The starting design is a 124-residue nanobody aimed at an ABM domain-containing protein from Gammaproteobacteria. Every structure and binding effect described here is computed, and nothing has been measured.

Target: MICVIATIKAKTDQRQALLVCIQDNLSNVHAEVGCVEYQPMVDTESSLGAQELDEDAVVMVEKWETMSDLNAHSVAPHMLDYREKVKDIVESVSLKVLTTA

Starting design: QVQLVESGGGLVQAGGSLRLSCAASRRLDDFRAVAWFRQAPGKEREFVAKILWRSGTTTYGDSVKGRFTISRDKGKNTVYLQMDSLKPEDTAVYYCAARTSSTIGTLPENYPYWGQGTQVTVSS

Computed backbone of the complex, before any changes:
């Protein structure tokens, strides 16, 4: 089981456009054999003092059965198409690729 | 060669339930995943649910999460889709599809084996 936390920062005022592109691709990603979970998420306010907020960010919460499945995902045609659609509205991406401790 | 046969479709009122079955012509132990897809008239085929054969791990499309349950019976070479709280928007032809462990170098969403489909109609 591989977990991925991807923080995708949109350019100013582009987060909704980014979310539309992500939503349009969800069915394709969920159909990938190795996809266990793939969910776009945004910040919600809490009382927790260490919370960081970024109104321009979308956080992808992902689970993949194997590293080979994550690798296949990264080069899938629907992911290449998605990246082309969002290339001018994404400012940065940071990734955490995680397994159980 | 694998043949997949769906059954259990039909007409049901909104809020009702149906259980679909997908029977395989050979043991599914060679299969990595079995999935349900659906296609409504004039729309593209949509992913519904998937089960990884060995682990039993399940994945659901957003539109059915919490309402549909995919399961397997290893002894019967059969996969089920329990559909609860049905809505008119669930009206579609439902297809069973499978991918084997030996399928390599293809698109990650590629399922080489498909059933003929079963109609589900949800009336309001």
């Amino acid at each position: 089981m591989i977990c991925v936390i991807a923080t995708i920062k949109a350019k100013t005022d582009q987060r909704q456009a980014l979310l539309v592109c992500i939503q349009d691709n969800l069915s394709n990603v969920h159909a990938e054999v190795g996809c266990v979970e793939y969910q776009p998420m945004v910040d919600t306010e809490s009382s927790l003092g260490a919370q960081e907020l970024d109104e321009d960010a979308v956080v992808m919460v992902e689970k993949w059965e194997t590293m080979s499945d994550l690798n296949a995902h990264s080069v899938a045609p629907h992911m290449l198409d998605y990246r082309e659609k969002v290339k001018d509205i994404v400012e940065s991406v940071s990734l955490k690729v995680l397994t159980t401790a | 060669q694998v043949q997949l046969v769906e059954s259990g479709g039909g007409l049901v009122q909104a809020g009702g339930s149906l259980r679909l079955s997908c029977a395989a012509s050979r043991r599914l132990d060679d299969f990595r995943a079995v999935a349900w897809f659906r296609q409504a008239p004039g729309k593209e085929r949509e992913f519904v649910a998937k089960i990884l054969w060995r682990s039993g791990t399940t994945t659901y499309g957003d539109s059915v999460k919490g309402r549909f349950t995919i399961s397997r019976d290893k002894g019967k070479n059969t996969v089920y889709l329990q559909m609860d709280s049905l809505k008119p928007e669930d009206t579609a032809v439902y297809y069973c599809a499978a991918r084997t462990s030996s399928t390599i170098g293809t698109l990650p969403e590629n399922y080489p084996y498909w059933g003929q489909g079963t109609q589900v109609t949800v009336s309001s």

Numbering is sequential along each chain, without an antibody scheme.

The nanobody sits on a target loop, E32 to C35, and the residues flanking it. Binder K50 hydrogen-bonds to the backbone of target H30, E32, V33 and C35, while binder R32 forms salt bridges with target E65 and D69. Binder R32, K50, R99 and Y111 surround target V33, and framework F37 and F47 rest against target A31. Each round mutates the working design, the best so far, and is compared with it.

## Round 1

What follows from S to H at position 55 in CDR2, with P to F at 108 and E to K at 109 in CDR3?

Result: The variant is predicted to bind worse, and is dropped. Binder S55 only grazes target E65, but P108 lies against target E32 and A76, and E109 against A31. No reliable pose emerges, and no single mutation can be blamed.

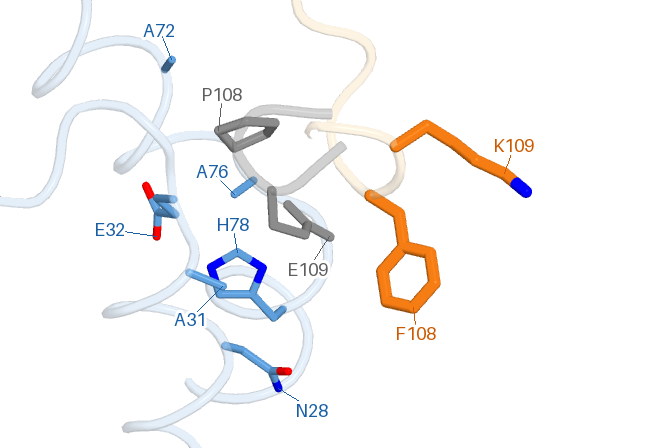
P to F at 108 and E to K at 109, overlaid on the earlier pose near target A31, E32 and A76, with old side chains gray, new ones orange and the target blue. Here and below, any dashes link polar atoms that lie close in one sampled model; the text counts only contacts that most of the models share.

## Round 2

How does K to G at position 50 in CDR2 fare with P to V at 108 and Y to K at 111 in CDR3?

Result: Binding is far less likely, by the model, so the starting design stays. Glycine cannot reproduce lysine's hydrogen bonds to the target loop. Also removed are the rings of binder P108 and Y111, the latter covering target V33 and bonding to A31's backbone. Any of these losses might explain why no dependable pose is found.

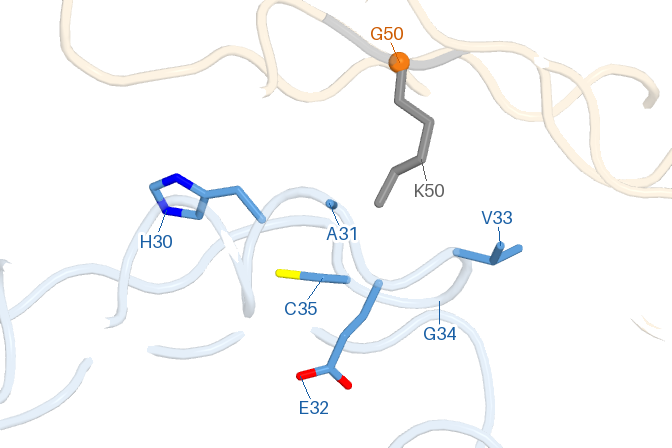
K to G at 50, overlaid on the earlier pose beside target H30 to C35.

## Round 3

What does R to K at position 32, in CDR1, do alone?

Result: The predicted effect is strongly negative, and the mutation is rejected. Arginine touches target V33 and pairs with E65 and D69, whereas the lysine variant has no convincing pose. Both are positive, so arginine's longer reach and broad hydrogen-bonding tip probably matter beyond charge.

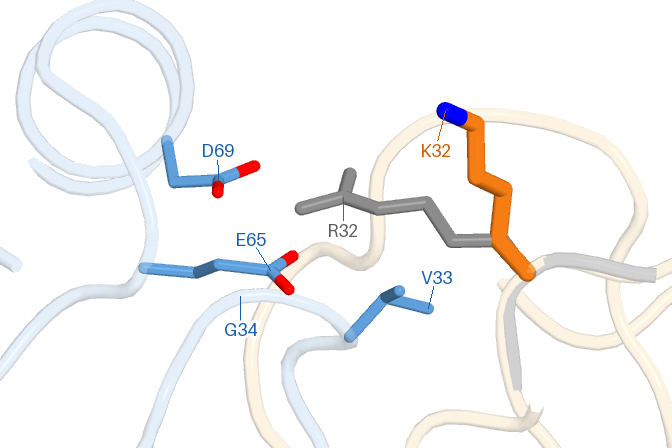
R to K at 32, overlaid on the earlier pose near target V33, E65 and D69.

## Round 4

What if R to K at position 32 joins K to D at 50 and T to E at 57, both in CDR2?

Result: A much weaker binder is expected, and the set is discarded. Aspartate should repel the backbone oxygens that binder K50 bonds to, and glutamate brings charge to where T57 meets hydrophobic target V36. The pose is unresolved, though the position 32 mutation alone already causes that.

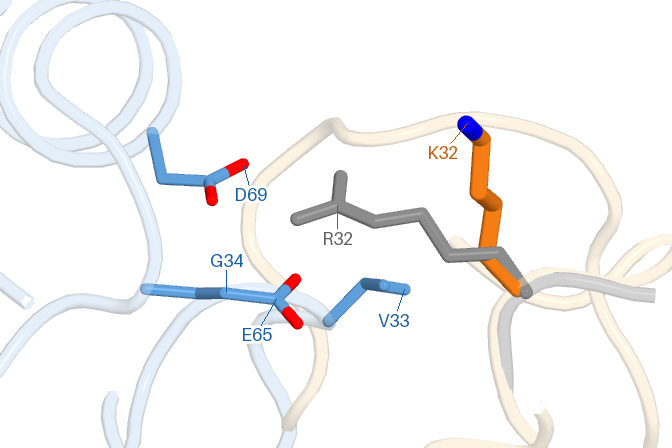
R to K at 32, from this combination, overlaid on the earlier pose near target E65 and D69.

## Round 5

How does T to A at position 57, in CDR2, perform?

Result: This variant is predicted to bind better and becomes the working design. Alanine keeps threonine's contact with V36, on a target strand. Binder T59 gains contact with target H30, while K50 loses its hydrogen bond to V33. A smaller, nonpolar side chain may let CDR2 settle more comfortably.

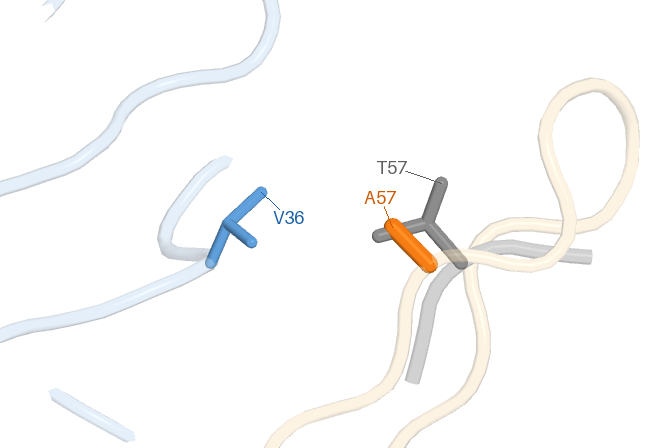
T to A at 57, beside target V36.

## Round 6

What comes of L to E at position 52 and S to L at 55 in CDR2, plus E to G at 109 in CDR3?

Result: The trio is predicted to be highly deleterious and is not kept. Binder L52 lies against target E65, so glutamate there could bring like charges together. S55 and E109 only brush the target. With no trustworthy pose, the cause remains uncertain.

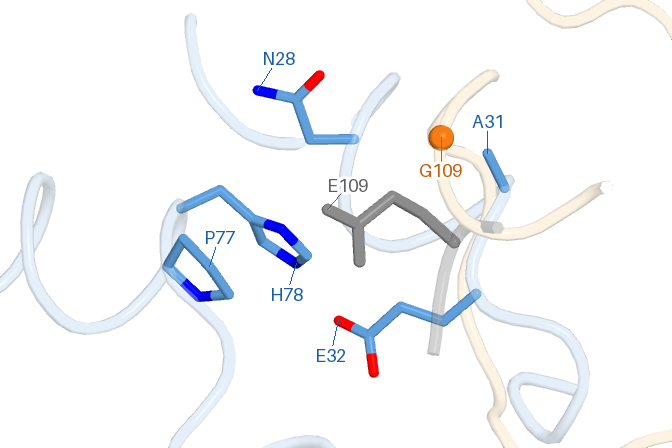
E to G at 109, overlaid on the earlier pose near target N28, A31, E32, P77 and H78.

## Round 7

What happens with W to I at position 53 and R to S at 54 in CDR2, plus P to E at 108 in CDR3?

Result: A stronger binder is expected, and all three mutations enter the working design. Positions 53 and 54 make no lasting target contact before or after. Binder P108 touches target E32, A72 and A76 and shares a backbone hydrogen bond with V33; glutamate keeps none of this. Binder L107 also leaves target P77, while N110 gains contact with V33. CDR3 seems to shift, but the contacts neither explain the gain nor single out a mutation.

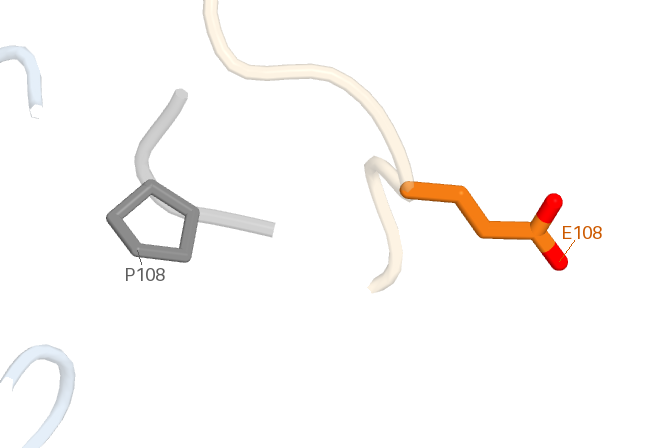
P to E at 108, with the old binder overlaid on the new pose and no target residue near enough to draw.

## Round 8

How does A to T at position 57 in CDR2 fare with G to R at 105 and N to R at 110 in CDR3?

Result: The model makes binding far less likely, and the round 7 design stays. Threonine undoes the round 5 mutation beside target V36. Bulky arginines replace binder G105, which has no stable contact, and N110, which touches target V33. No clear pose survives.

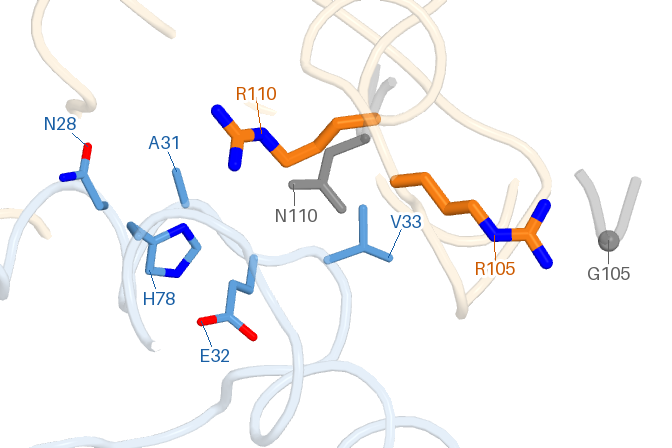
N to R at 110 and G to R at 105, overlaid on the earlier pose with target A31, E32, V33 and H78.

## Round 9

What about T to V at position 100, S to R at 101 and N to R at 110, all in CDR3?

Result: This variant is predicted to bind far worse and is set aside. It cannot be placed reliably. Of the replaced residues, only N110 consistently touches the target, so the arginine shared with round 8 is a suspect.

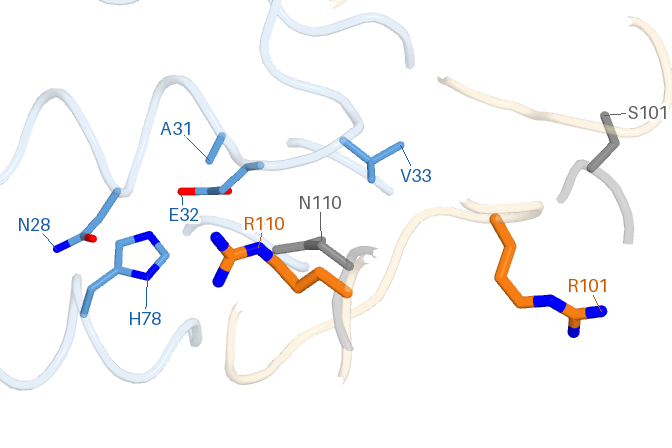
N to R at 110 and S to R at 101, overlaid on the earlier pose with target A31, E32, V33 and H78.

## Round 10

What follows from R to G at position 32 in CDR1, with L to E at 52 and T to V at 58 in CDR2?

Result: The predicted effect is sharply negative, so none is adopted. Glycine cannot form the salt bridges with target E65 and D69, and glutamate adds negative charge beside E65. Binder T58 merely skims target V36. The pose is uncertain, plausibly because the charges no longer match.

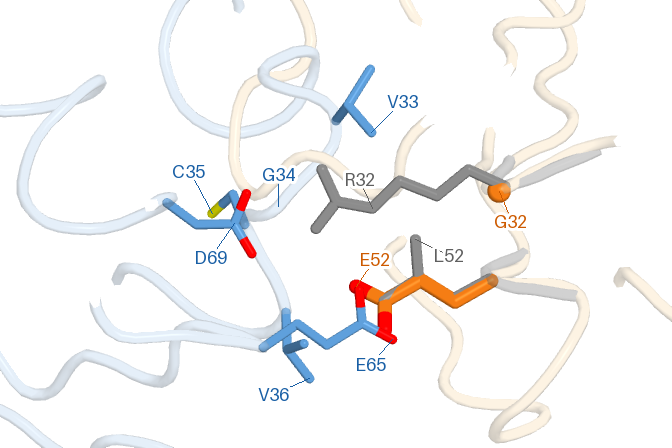
R to G at 32 and L to E at 52, overlaid on the earlier pose near target V33, E65 and D69.

## Round 11

What does R to F at position 99, in CDR3, do?

Result: A much weaker binder is expected, and arginine stays. Phenylalanine still touches target V33, but binder N110 no longer does. A rigid ring may fit here less well than a flexible chain, or arginine's charge may matter near this acidic surface.

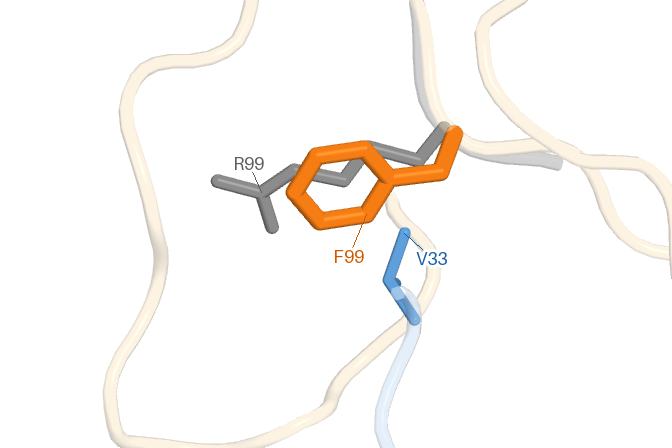
R to F at 99, beside target V33.

## Round 12

How does N to R at position 110, in CDR3, fare by itself?

Result: It is predicted to be severely deleterious and is rejected. Asparagine rests on target V33, while the arginine variant lacks a credible pose, perhaps through crowding. This mutation alone could account for rounds 8 and 9.

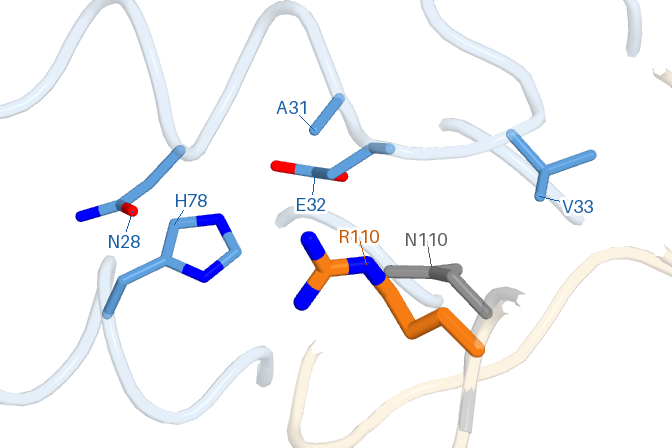
N to R at 110, overlaid on the earlier pose near target A31, E32, V33 and H78.

## Round 13

What is the effect of S to R at position 55, in CDR2?

Result: The variant is far less likely to bind, by the model, so serine remains. Serine only grazes target E65. Arginine might seem a good partner for that acid, yet no firm pose results. The contacts do not explain this, though a shortage of room would fit the histidine and leucine variants too.

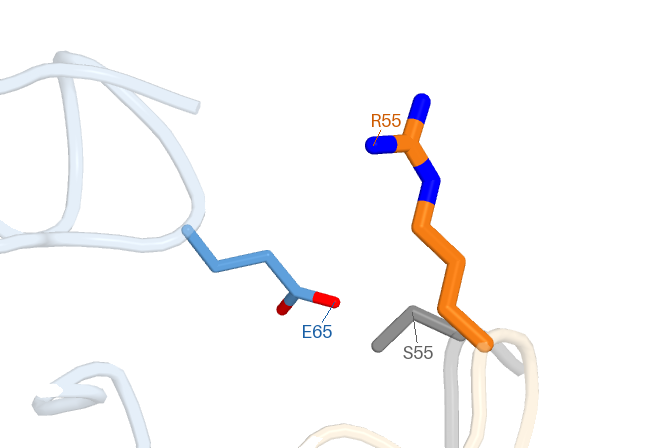
S to R at 55, overlaid on the earlier pose near target E65.

## Round 14

What if K to P at position 50 and L to I at 52 in CDR2 accompany N to D at 110 in CDR3?

Result: Binding is predicted to be much worse, and the set is dropped. Proline cannot supply lysine's hydrogen bonds to the target loop. Isoleucine changes the shape facing target E65, and aspartate adds charge beside V33. Without a reliable pose, their effects cannot be separated.

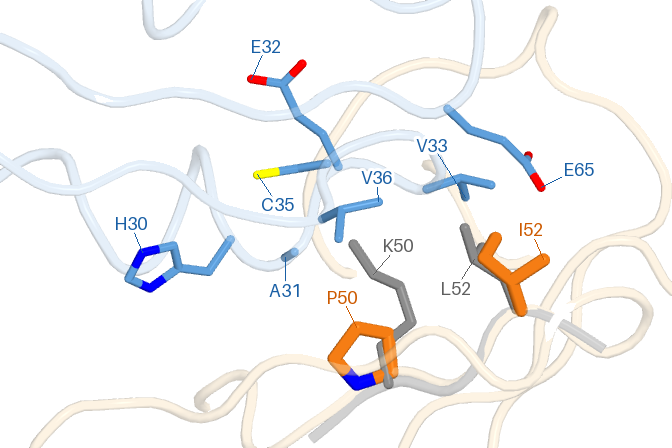
K to P at 50 and L to I at 52, overlaid on the earlier pose near target H30, V33, C35 and E65.

## Round 15

How does T to V at position 100, in CDR3, perform alone?

Result: It is predicted to be neutral, and the working design keeps threonine. Neither of these similarly shaped residues holds a target contact. Binder N110 gains a hydrogen bond to target V33's backbone, without a clear predicted benefit.

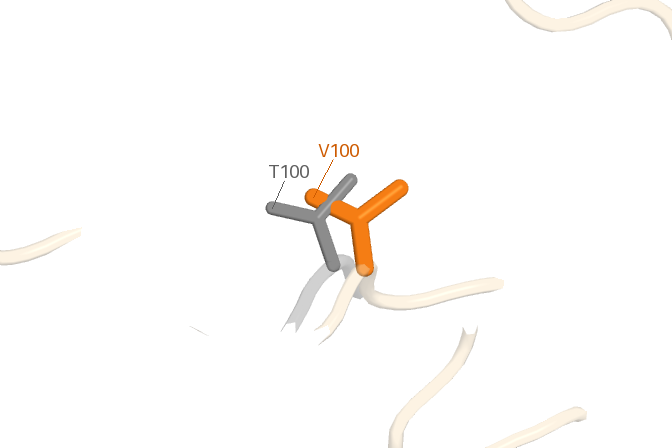
T to V at 100, with no target residue near enough to draw.

## Round 16

What comes of K to T at position 50 and T to I at 59 in CDR2, plus R to W at 99 in CDR3?

Result: The predicted effect is heavily negative, and the variant is discarded. Threonine is probably too short to replace K50, and isoleucine lacks the hydroxyl with which T59 can bond to the backbone of target C35 and V36. Tryptophan again puts a ring where R99 meets target V33. No convincing pose is found.

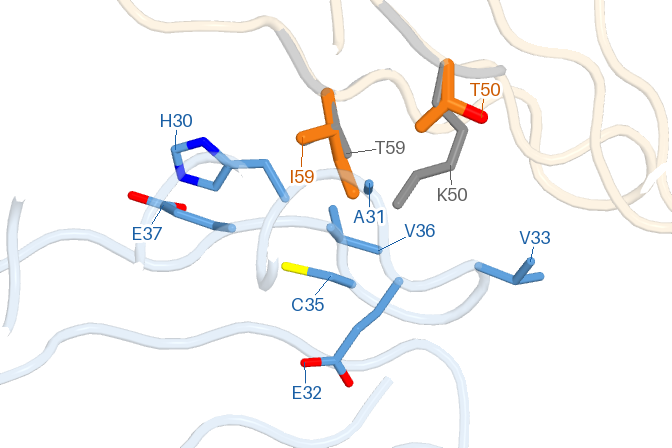
K to T at 50 and T to I at 59, overlaid on the earlier pose near target H30, V33, C35 and V36.

## What the target wants

The best design is the one from round 7, carrying I53, S54, A57 and E108. It is predicted to bind far better than the start, with moderate confidence in its modelled interface.

Final design: QVQLVESGGGLVQAGGSLRLSCAASRRLDDFRAVAWFRQAPGKEREFVAKILISSGATTYGDSVKGRFTISRDKGKNTVYLQMDSLKPEDTAVYYCAARTSSTIGTLEENYPYWGQGTQVTVSS

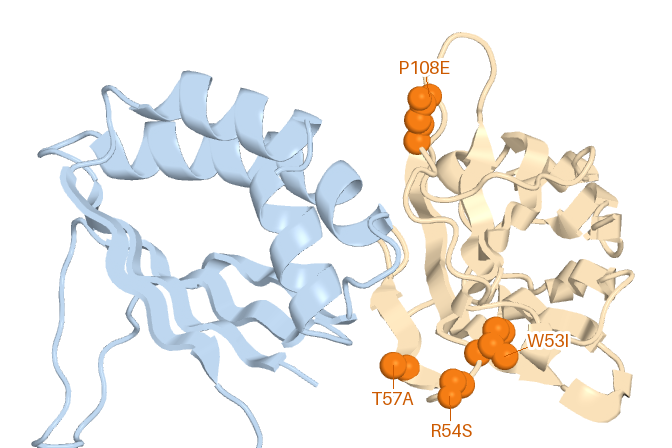
The final complex, with the target pale blue, the binder pale orange and side chains that differ from the start as orange spheres.

The predictions favor a binder that grips the target loop's backbone and encloses V33. They favor arginine at binder position 32 for target E65 and D69, alanine at 57 against V36, and R99 and N110 against V33. The modelled interface also relies on the hydrogen bonds of binder K50, T59 and Y111 and on L52 beside target E65, although these were changed only in combinations. Framework F37 and F47 cover target A31 and remain untested.

The predictions argue against lysine at 32, an aromatic ring at 99, and arginine at 55 or 110, even with acidic target residues nearby. Positions 53, 54, 100 and 108, which have no lasting target contact in the final design, appear more open to change.